# Mutating a nanobody against an archaeal DUF559 protein

The starting design is a 120-residue nanobody (VHH) modelled against an archaeal DUF559 domain-containing protein. Structures and effects on binding alike are computed, not measured.

Target sequence: MQNFDKEIHEEDFESSLEKLFWNTLMENNIKLPDENQKSIFDPINNAPYTRADFFYSPKLCVYIDGPPHDPNNFPKQHEKDNEITSELEIMGYDVFRIPLYNMDGAKEDILPFLEKLKEKIDKL

Starting nanobody: EVQLVESGGGLVQAGGSLRLSCAASGFTVSSNFMTWYRQAPGKEREWVAAIFYGGSTDYADSVKGRFTISRDNSKNTVYLQMNSLKPEDTAVYYCNVNLGGTLSPEDRYWGQGTQVTVSS

Folding the sequences together gives this model.
């Protein structure tokens, strides 16, 4: 029997939660995103500004906010997230953030957001 | 208090490699979106590589497959590994961070730059 010691990086949370979100969409017959890992460009510097985890054309950016985005533990990151949301909205994007700050029970935590997400998708 | 110091530039023959470093102080590289830019003489500054908070990366088409951005969180440093260098890569290379998350210039910090010269 083989033992794996696997170092867990904060980056791995994004991949795990993104897969969970994707599968939850499929299980609930919600339209799948048009793109994942969508870079949104800074119009001033013509460079990447932020990367949405999922994107529904033409304007809906979805962020899966895992533990590093929890305002109780990372208040400065949470403030930055709010500023990014505000800037994207000024650019004409619609932004939907799904807080999944606790990895235990993350699937159950997605479910309350699905109806609102569907409403946003339907208005595209 | 916020400081970005680029190093590792120099003169290299076409086809060669260089590794640039961006040593950061006053903030944590792993918690911020970091970008390498370059500016060639007579041209506008352009982005070349970015590393996002979650560790994912993006590259300009002109460098994709040749350049790799990475970070070492223990050294608070971002790197740009440049392989298969071409004369067209000749530029001053700058490291950049957006600390506040807005588009305002007040939230952006730049290093002094490091010169890369690729001879044919």
């Amino acid at each position: 029997m083989q033992n794996f010691d696997k170092e867990i990086h904060e980056e791995d949370f994004e991949s795990s939660l993104e897969k969970l979100f994707w599968n939850t969409l499929m299980e609930n017959n919600i339209k799948l995103p048009d793109e994942n890992q969508k870079s949104i460009f800074d119009p001033i510097n013509n460079a990447p500004y932020t990367r949405a985890d999922f994107f529904y054309s033409p304007k809906l950016c979805v962020y899966i906010d895992g533990p590093p985005h929890d305002p109780n533990n990372f208040p400065k990151q949470h403030e930055k997230d709010n500023e990014i949301t505000s800037e994207l909205e000024i650019m004409g994007y619609d932004v939907f953030r799904i807080p999944l700050y606790n990895m235990d029970g993350a699937k159950e935590d997605i479910l309350p957001f699905l109806e609102k997400l569907k409403e946003k998708i339907d208005k595209l | 208090e916020v400081q970005l110091v680029e190093s590792g530039g120099g003169l290299v023959q076409a086809g060669g490699s260089l590794r640039l470093s961006c040593a950061a102080s006053g903030f944590t590289v792993s918690s911020n979106f970091m970008t390498w830019y370059r500016q060639a003489p007579g041209k506008e500054r352009e982005w070349v590589a970015a590393i996002f908070y979650g560790g994912s990366t993006d590259y300009a088409d002109s460098v994709k497959g040749r350049f790799t951005i990475s970070r070492d969180n223990s050294k608070n440093t971002v790197y740009l590994q440049m392989n298969s260098l071409k004369p067209e890569d000749t530029a001053v290379y700058y490291c950049n961070v957006n600390l506040g998350g807005t588009l305002s210039p007040e939230d952006r910090y730049w290093g002094q730059g490091t010169q890369v010269t690729v001879s044919s």

Numbering runs sequentially along each chain, with no antibody scheme. The binder's Phe33, Tyr37, Trp47, Ala50 and Phe52 cover target strand residues around Pro48. In CDR2, Asp58 hydrogen-bonds to target Ser39 and forms a salt bridge with target Arg51. In CDR3, Arg108 pairs with target Asp42, while Leu103 lies between target Tyr49 and the helix bearing Glu87 and Met91.

Each mutant is made from, and compared with, the incumbent: the best design so far.

## T102D

Q: How would T102D change the binder's engagement with the target?

A: Predicted engagement is about unchanged, so the starting design stays. Thr102 in CDR3 rests against target Glu83, and aspartate puts a like charge there. Binder Gly101 gains a backbone hydrogen bond to that glutamate and Leu103 reaches target Ile44, which may offset the repulsion.

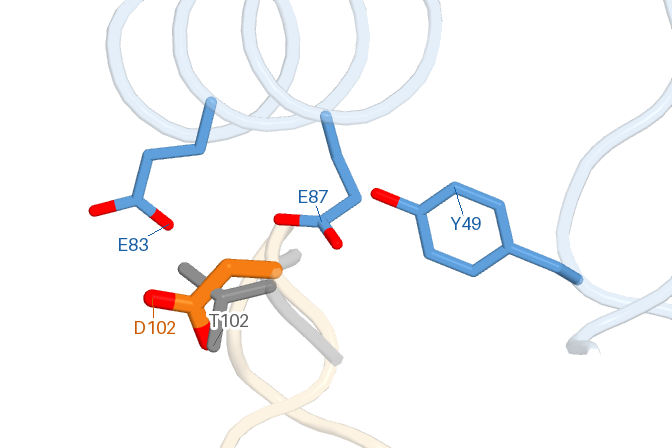
T102D near target Tyr49, Glu83 and Glu87, with the old side chain gray, the new one orange and target residues blue. Dashes in these pictures mark polar contacts in a single prediction; a bond that most other predictions lack is treated as absent in the text.

## G101V+T102R+R108T

Q: Does G101V+T102R+R108T raise binding?

A: It doesn't; predicted binding falls sharply, and the mutant is dropped. The model cannot place it reliably, so its contacts are unknown. Valine may restrict the CDR3 backbone where Gly101 bonds to target Tyr49, and Thr108 cannot replace the salt bridge to target Asp42, but neither effect is isolated.

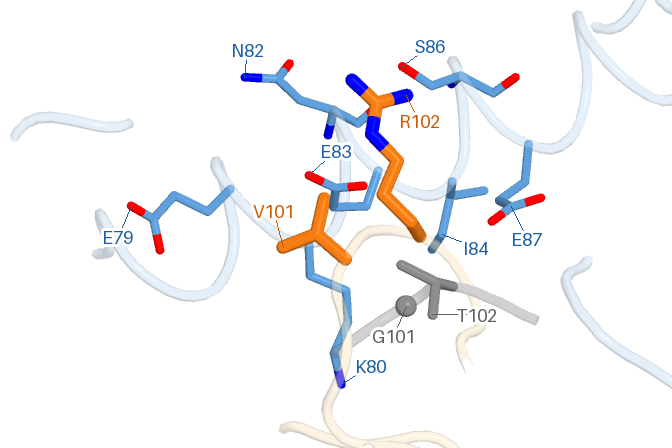
G101V and T102R, laid onto the earlier pose, near target Lys80, Glu83 and Glu87.

## F33T

Q: Can F33T be regarded as beneficial for engagement?

A: Yes, it is predicted to be beneficial, and it gives a new incumbent. Phe33 in CDR1 lies against target Pro48 and Tyr49, whereas threonine only grazes Tyr49. Elsewhere, binder Tyr37 gains a hydrogen bond to the backbone of target Asn45, Arg108 settles against that same residue, and Tyr53 meets target Gln77. Removing the bulky ring probably lets the surrounding surface seat better.

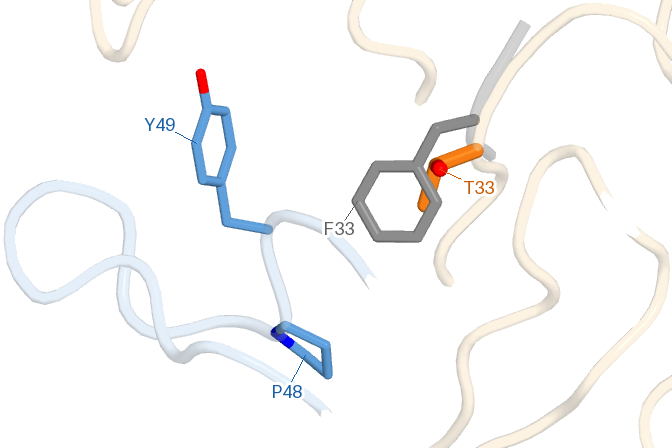
F33T beside target Pro48 and Tyr49.

## T57W+G100Y+L103K

Q: True or false: would T57W+G100Y+L103K favor binding over the incumbent?

A: False; it is predicted to disfavor binding and is discarded. Trp57 keeps the backbone bond to target Arg51, and Tyr100 only brushes target Glu83. Leu103 packs against target Asp42, Ile44, Tyr49 and Met91 and bonds through its backbone to target Asn45, while lysine makes only glancing contacts. A charge in that largely nonpolar patch is a plausible cost, though not separately tested.

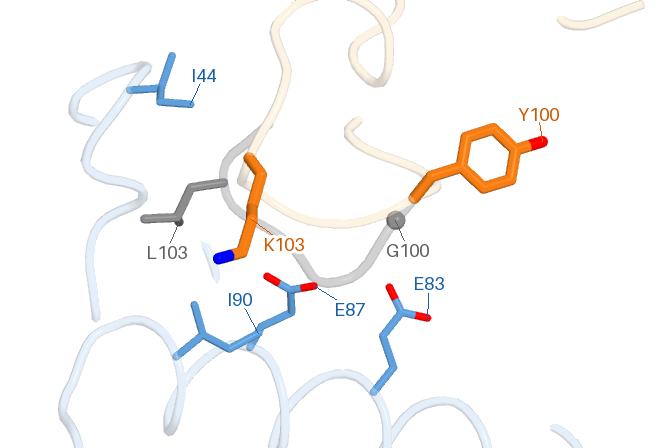
L103K and G100Y near target Ile44, Glu83, Glu87 and Ile90, with the old binder laid onto the new pose.

## T57A

Q: Should T57A go into the affinity-maturation round?

A: It is optional; predicted binding seems unaffected, and the incumbent stands. This CDR2 position bonds to target Arg51 through its backbone, which alanine supplies as well as threonine does.

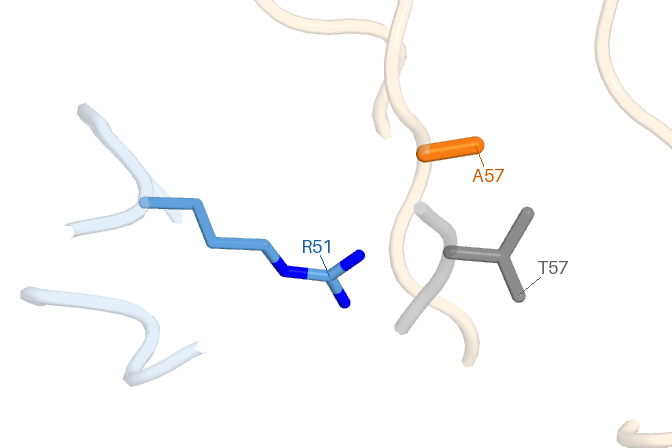
T57A beside target Arg51.

## D58I+N98D+L103V

Q: How would D58I+N98D+L103V change engagement?

A: It greatly weakens predicted engagement and is rejected. Ile58 exchanges polar bonds to target Ser39 and Arg51 for packing against target Phe41 and Pro48. Asp98 brings a like charge near target Asp42, and the shorter Val103 gives up leucine's packing. Binder Tyr37 and Trp47 also lose their respective contacts with target Asn45 and Ala47. Any of the three mutations could contribute.

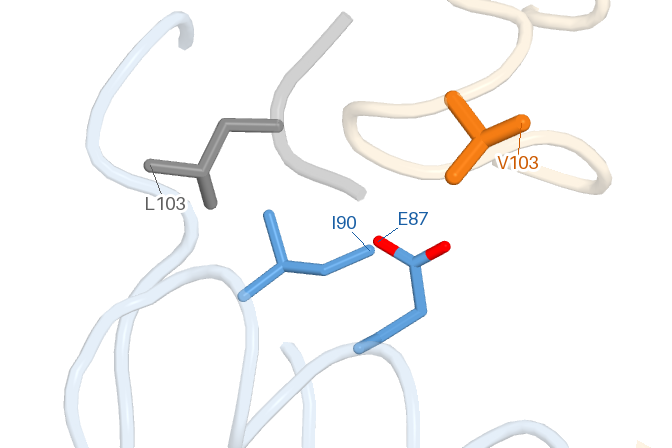
L103V near target Glu87 and Ile90, with the old binder laid onto the new pose.

## R108D

Q: Does R108D raise binding?

A: It doesn't; it lowers predicted binding, so Arg108 stays. Reversing this CDR3 charge removes the salt bridge to target Asp42. The short aspartate hardly reaches target Asn45, and binder Tyr37 loses its bond there too. Arginine's charge and reach both appear useful.

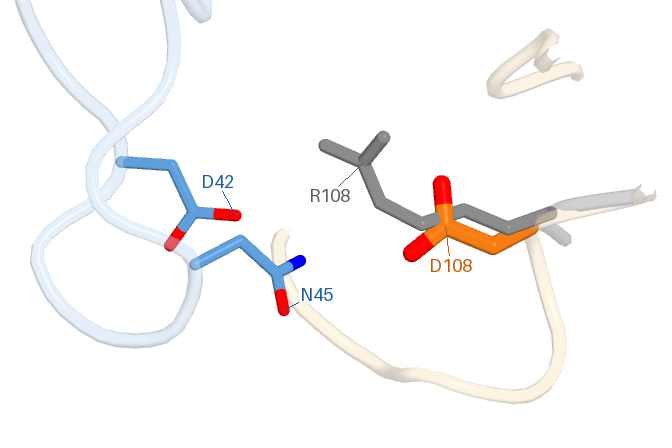
R108D near target Asp42 and Asn45.

## F52I+Y53F+G54F

Q: Can F52I+Y53F+G54F be regarded as beneficial?

A: No, it is predicted to be inconsequential and is not adopted. In CDR2, Ile52 keeps target Thr50 and Arg51 but loses Pro48. Phe53 moves from target Gln77 to Lys80 and Ile84, while Phe54 adds packing against target His69 and Gln77. Binder Asn32 loses its hydrogen bond to target Lys80. Gains and losses seem to cancel.

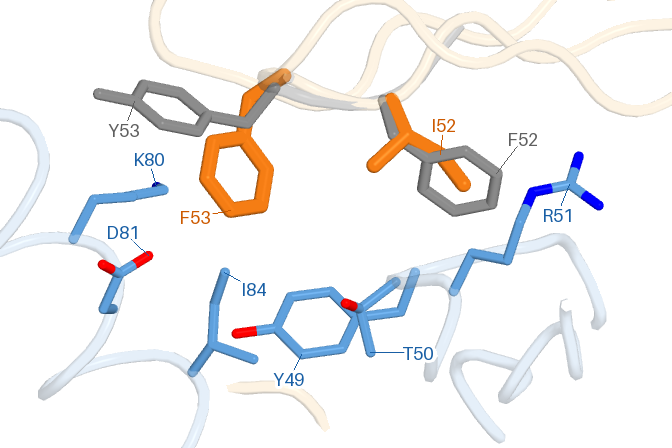
Y53F and F52I near target Thr50, Arg51, Lys80 and Ile84, with the old binder laid onto the new pose.

## D58N

Q: True or false: would D58N favor binding over the incumbent?

A: False; it is expected to disfavor binding, so Asp58 stays. Asparagine is nearly the same shape and keeps the hydrogen bond to target Ser39, but cannot form the salt bridge with target Arg51. This points to the negative charge itself as valuable.

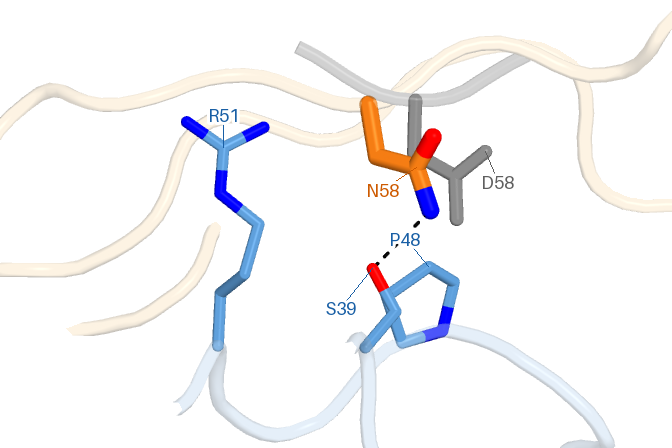
D58N near target Ser39, Pro48 and Arg51.

## Y53K+D58N+T102H

Q: Should Y53K+D58N+T102H go into the affinity-maturation round?

A: No; it seems to undermine predicted binding severely. No dependable pose emerges. D58N is already costly alone, and replacing Tyr53 beside target Gln77 or Thr102 beside target Glu83 may compound the loss.

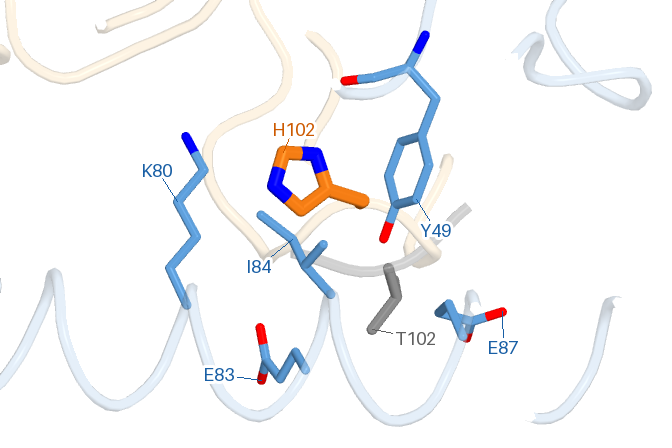
T102H, laid onto the earlier pose, near target Tyr49, Glu83 and Glu87.

## S31G+S56D+T57A

Q: How would S31G+S56D+T57A change engagement?

A: It strengthens predicted engagement, and all three mutations enter the incumbent. Ser56 merely rests against target Arg51, whereas Asp56 forms a salt bridge with it. Ala57 keeps its backbone bond, and Gly31, like the serine, skims target Lys80. Binder Leu103 gains target Pro43, while Asn32 loses its bond to target Lys80. T57A alone changes little, so the new charge pair is an attractive explanation, though S31G may share the credit.

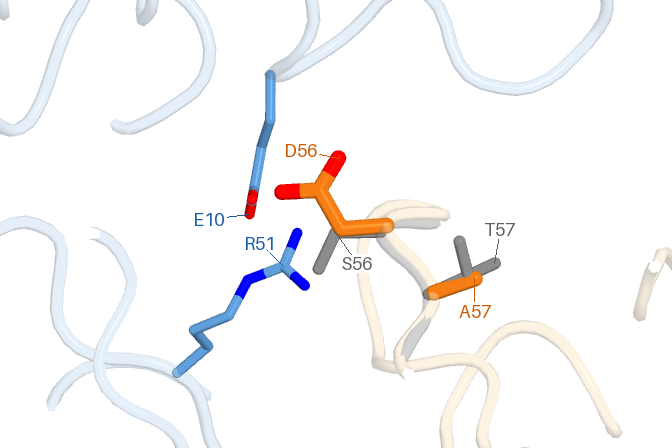
S56D and T57A near target Glu10 and Arg51, with the old binder laid onto the new pose.

## N32A+G55D+D58G

Q: Does N32A+G55D+D58G raise binding?

A: It doesn't; predicted binding drops steeply, and the incumbent holds. Ala32 loses a faint contact with target Lys80, and position 55 makes no lasting contact as either residue. Gly58 gives up the hydrogen bond to target Ser39 and the packing against target Pro48. That is the clearest loss, though the other two mutations could disturb their loops.

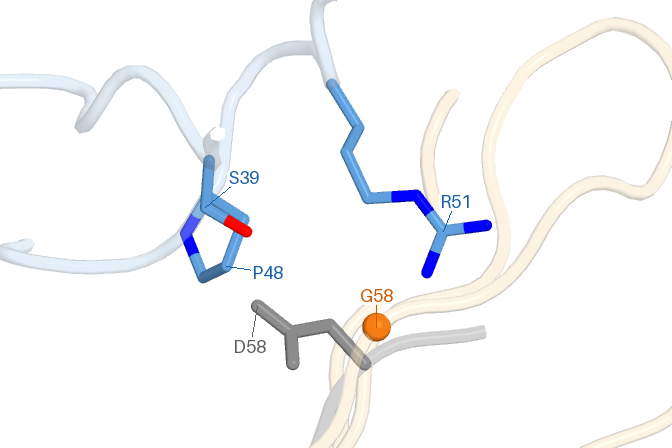
D58G near target Ser39, Pro48 and Arg51.

## F52N+P105L+R108S

Q: Can F52N+P105L+R108S be regarded as beneficial?

A: No, it is predicted to be highly detrimental and is dropped. The pose is too uncertain to read. In the incumbent, Phe52 spans target Pro48 to Arg51, Pro105 rests on target Ile44, and Arg108 holds target Asp42, Ile44 and Asn45. Swapping two large anchors for small polar residues probably removes too much at once.

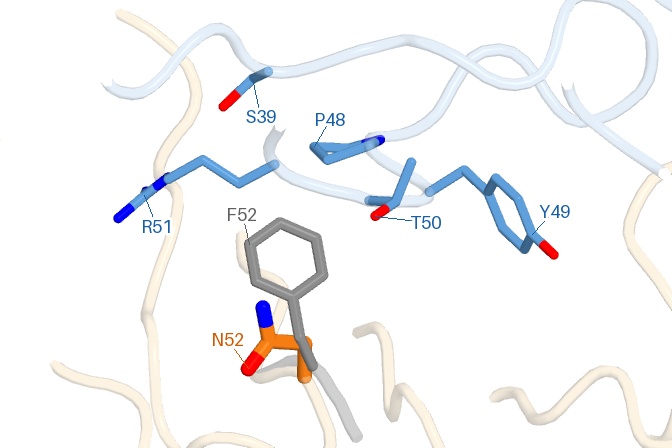
F52N near target Pro48, Tyr49, Thr50 and Arg51.

## N32Y+T102N+P105S

Q: True or false: would N32Y+T102N+P105S favor binding over the incumbent?

A: True, by prediction, and this mutant takes over. Tyr32 touches target Lys80 as lightly as asparagine does. Asn102 keeps threonine's packing against target Tyr49 and Met91 and its backbone bond to target Glu87, but not its side-chain bond. Ser105 has less contact with target Ile44 than proline. Binder Tyr53 gains a hydrogen bond to the backbone of target Lys76, while Leu103 and Arg108 lose some packing. These contacts do not clearly explain the gain.

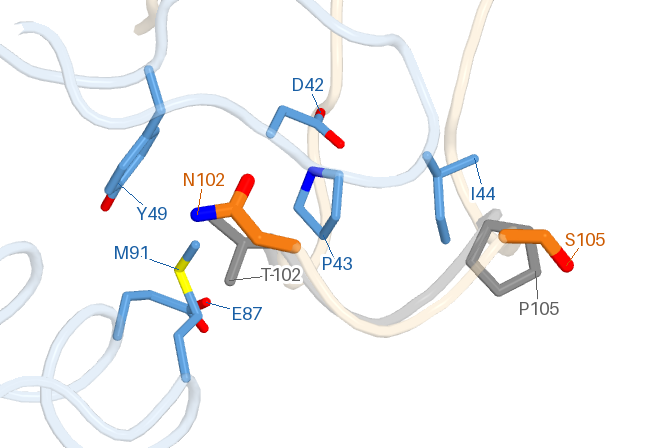
T102N and P105S near target Ile44, Tyr49, Glu87 and Met91.

## Y32G

Q: Should Y32G go into the affinity-maturation round?

A: No; it seems to undermine predicted binding badly, so Tyr32 stays. Both residues only graze target Lys80, yet the pose shifts. Binder Thr33 and Tyr53 lose their bonds to the backbones of target Tyr49 and Lys76 respectively, and Phe52 leaves target Tyr49. New contacts from binder Asp56, Leu99 and Gly101 do not compensate. A side chain here may steady CDR1, which glycine leaves too flexible.

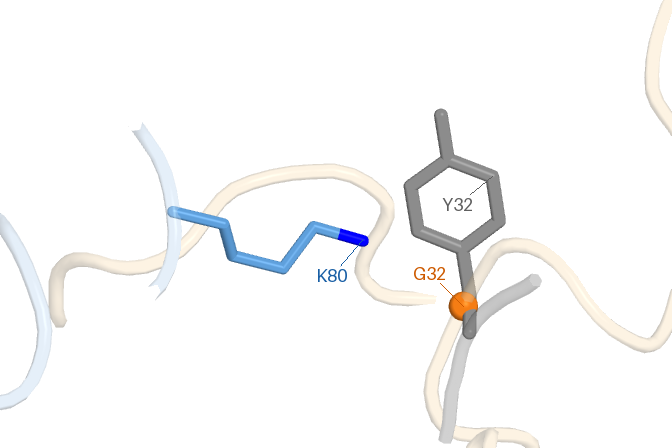
Y32G near target Lys80, with the old binder laid onto the new pose.

## R108L

Q: How would R108L change engagement?

A: It markedly weakens predicted engagement, so Arg108 stays. Leucine packs against target Asn45 but loses the hydrogen bond to it, the salt bridge to target Asp42 and the contact with target Ile44. Binder Tyr53 and Asn102 also lose contacts. Nonpolar bulk appears to be no substitute for the charged group.

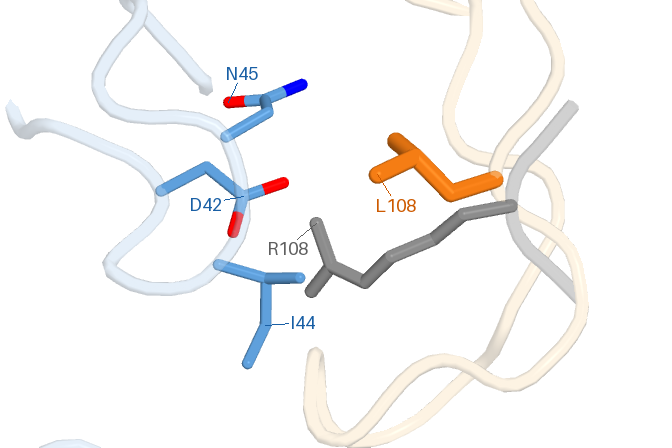
R108L near target Asp42, Ile44 and Asn45.

## F52V+G54A+S105A

Q: Does F52V+G54A+S105A raise binding?

A: It doesn't; it lowers predicted binding and is set aside. Val52 keeps only target Thr50 from the stretch that phenylalanine covers. Ala54 and Ala105 remain marginal, near target Glu10 and Ile44 respectively. Binder Tyr53 trades its bond to target Lys76 for packing against target Ile84. Reduced coverage at position 52 is the likeliest cause, though it is not isolated.

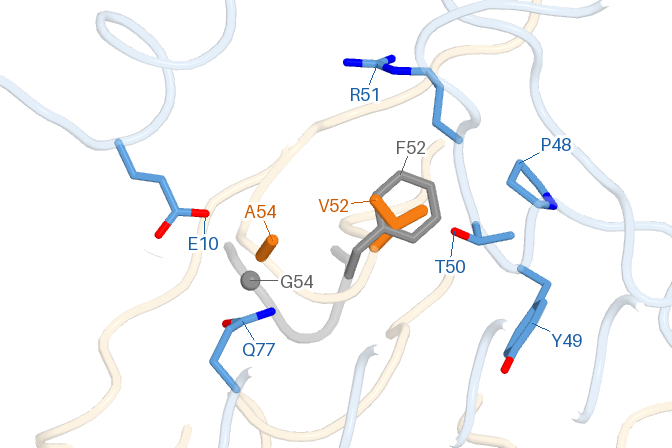
F52V and G54A near target Glu10, Pro48, Tyr49, Thr50 and Arg51.

## T35I+G101R+L103T

Q: Can T35I+G101R+L103T be regarded as beneficial?

A: No, it is predicted to be inconsequential, and the incumbent remains. Ile35 packs more fully against target Ala47 and Pro48, and Arg101 gains a salt bridge to target Glu87, which binder Asn102 also bonds to. However, Thr103 loosens leucine's contact with target Ile90 and Met91, and binder Asp58 leaves target Pro48. These changes may balance out.

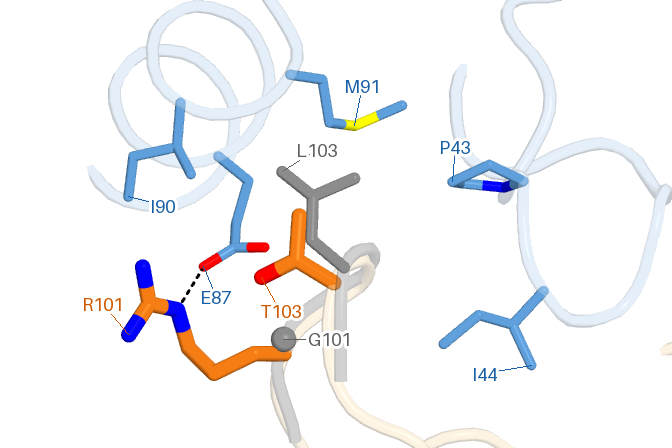
L103T and G101R near target Ile44, Glu87, Ile90 and Met91.

## The resulting design

The best design carries S31G+N32Y+F33T+S56D+T57A+T102N+P105S. Its predicted binding is far better than the start's, and its interface is modelled with confidence.

Final sequence: EVQLVESGGGLVQAGGSLRLSCAASGFTVSGYTMTWYRQAPGKEREWVAAIFYGGDADYADSVKGRFTISRDNSKNTVYLQMNSLKPEDTAVYYCNVNLGGNLSSEDRYWGQGTQVTVSS

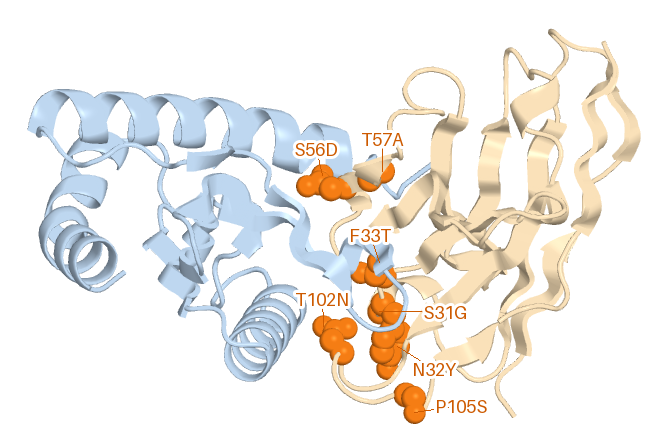
The final complex, with the target pale blue, the binder pale orange and side chains that differ from the start as orange spheres.

## What this target wants

The predictions favor two charged anchors, both supported by single mutants: binder Asp58 against target Ser39 and Arg51, and binder Arg108 against target Asp42 and Asn45. Binder Asp56 comes from a successful combination, but ends up near the like charges of target Glu10 and Glu11, so its value is less certain.

Between the anchors, the target strand around Pro48 suits nonpolar cover from binder Tyr37, Trp47, Ala50 and Phe52. Position 33 does better with a small threonine, which in the final design bonds to the backbone of target Tyr49. Position 57 acts through its backbone and accepts alanine.

Along the target helix, binder Tyr53 meets Lys76, Gln77 and Lys80, binder Asn102 bonds to Glu87, and binder Leu103 covers Ile90 and Met91. The evidence for these side chains is softer, since it comes largely from combined mutations.

The predictions argue against removing either anchor's charge or placing glycine at position 32, however slight its direct contact. More tentatively, they disfavor small residues at 52, and shortening or charging 103 without compensating contacts.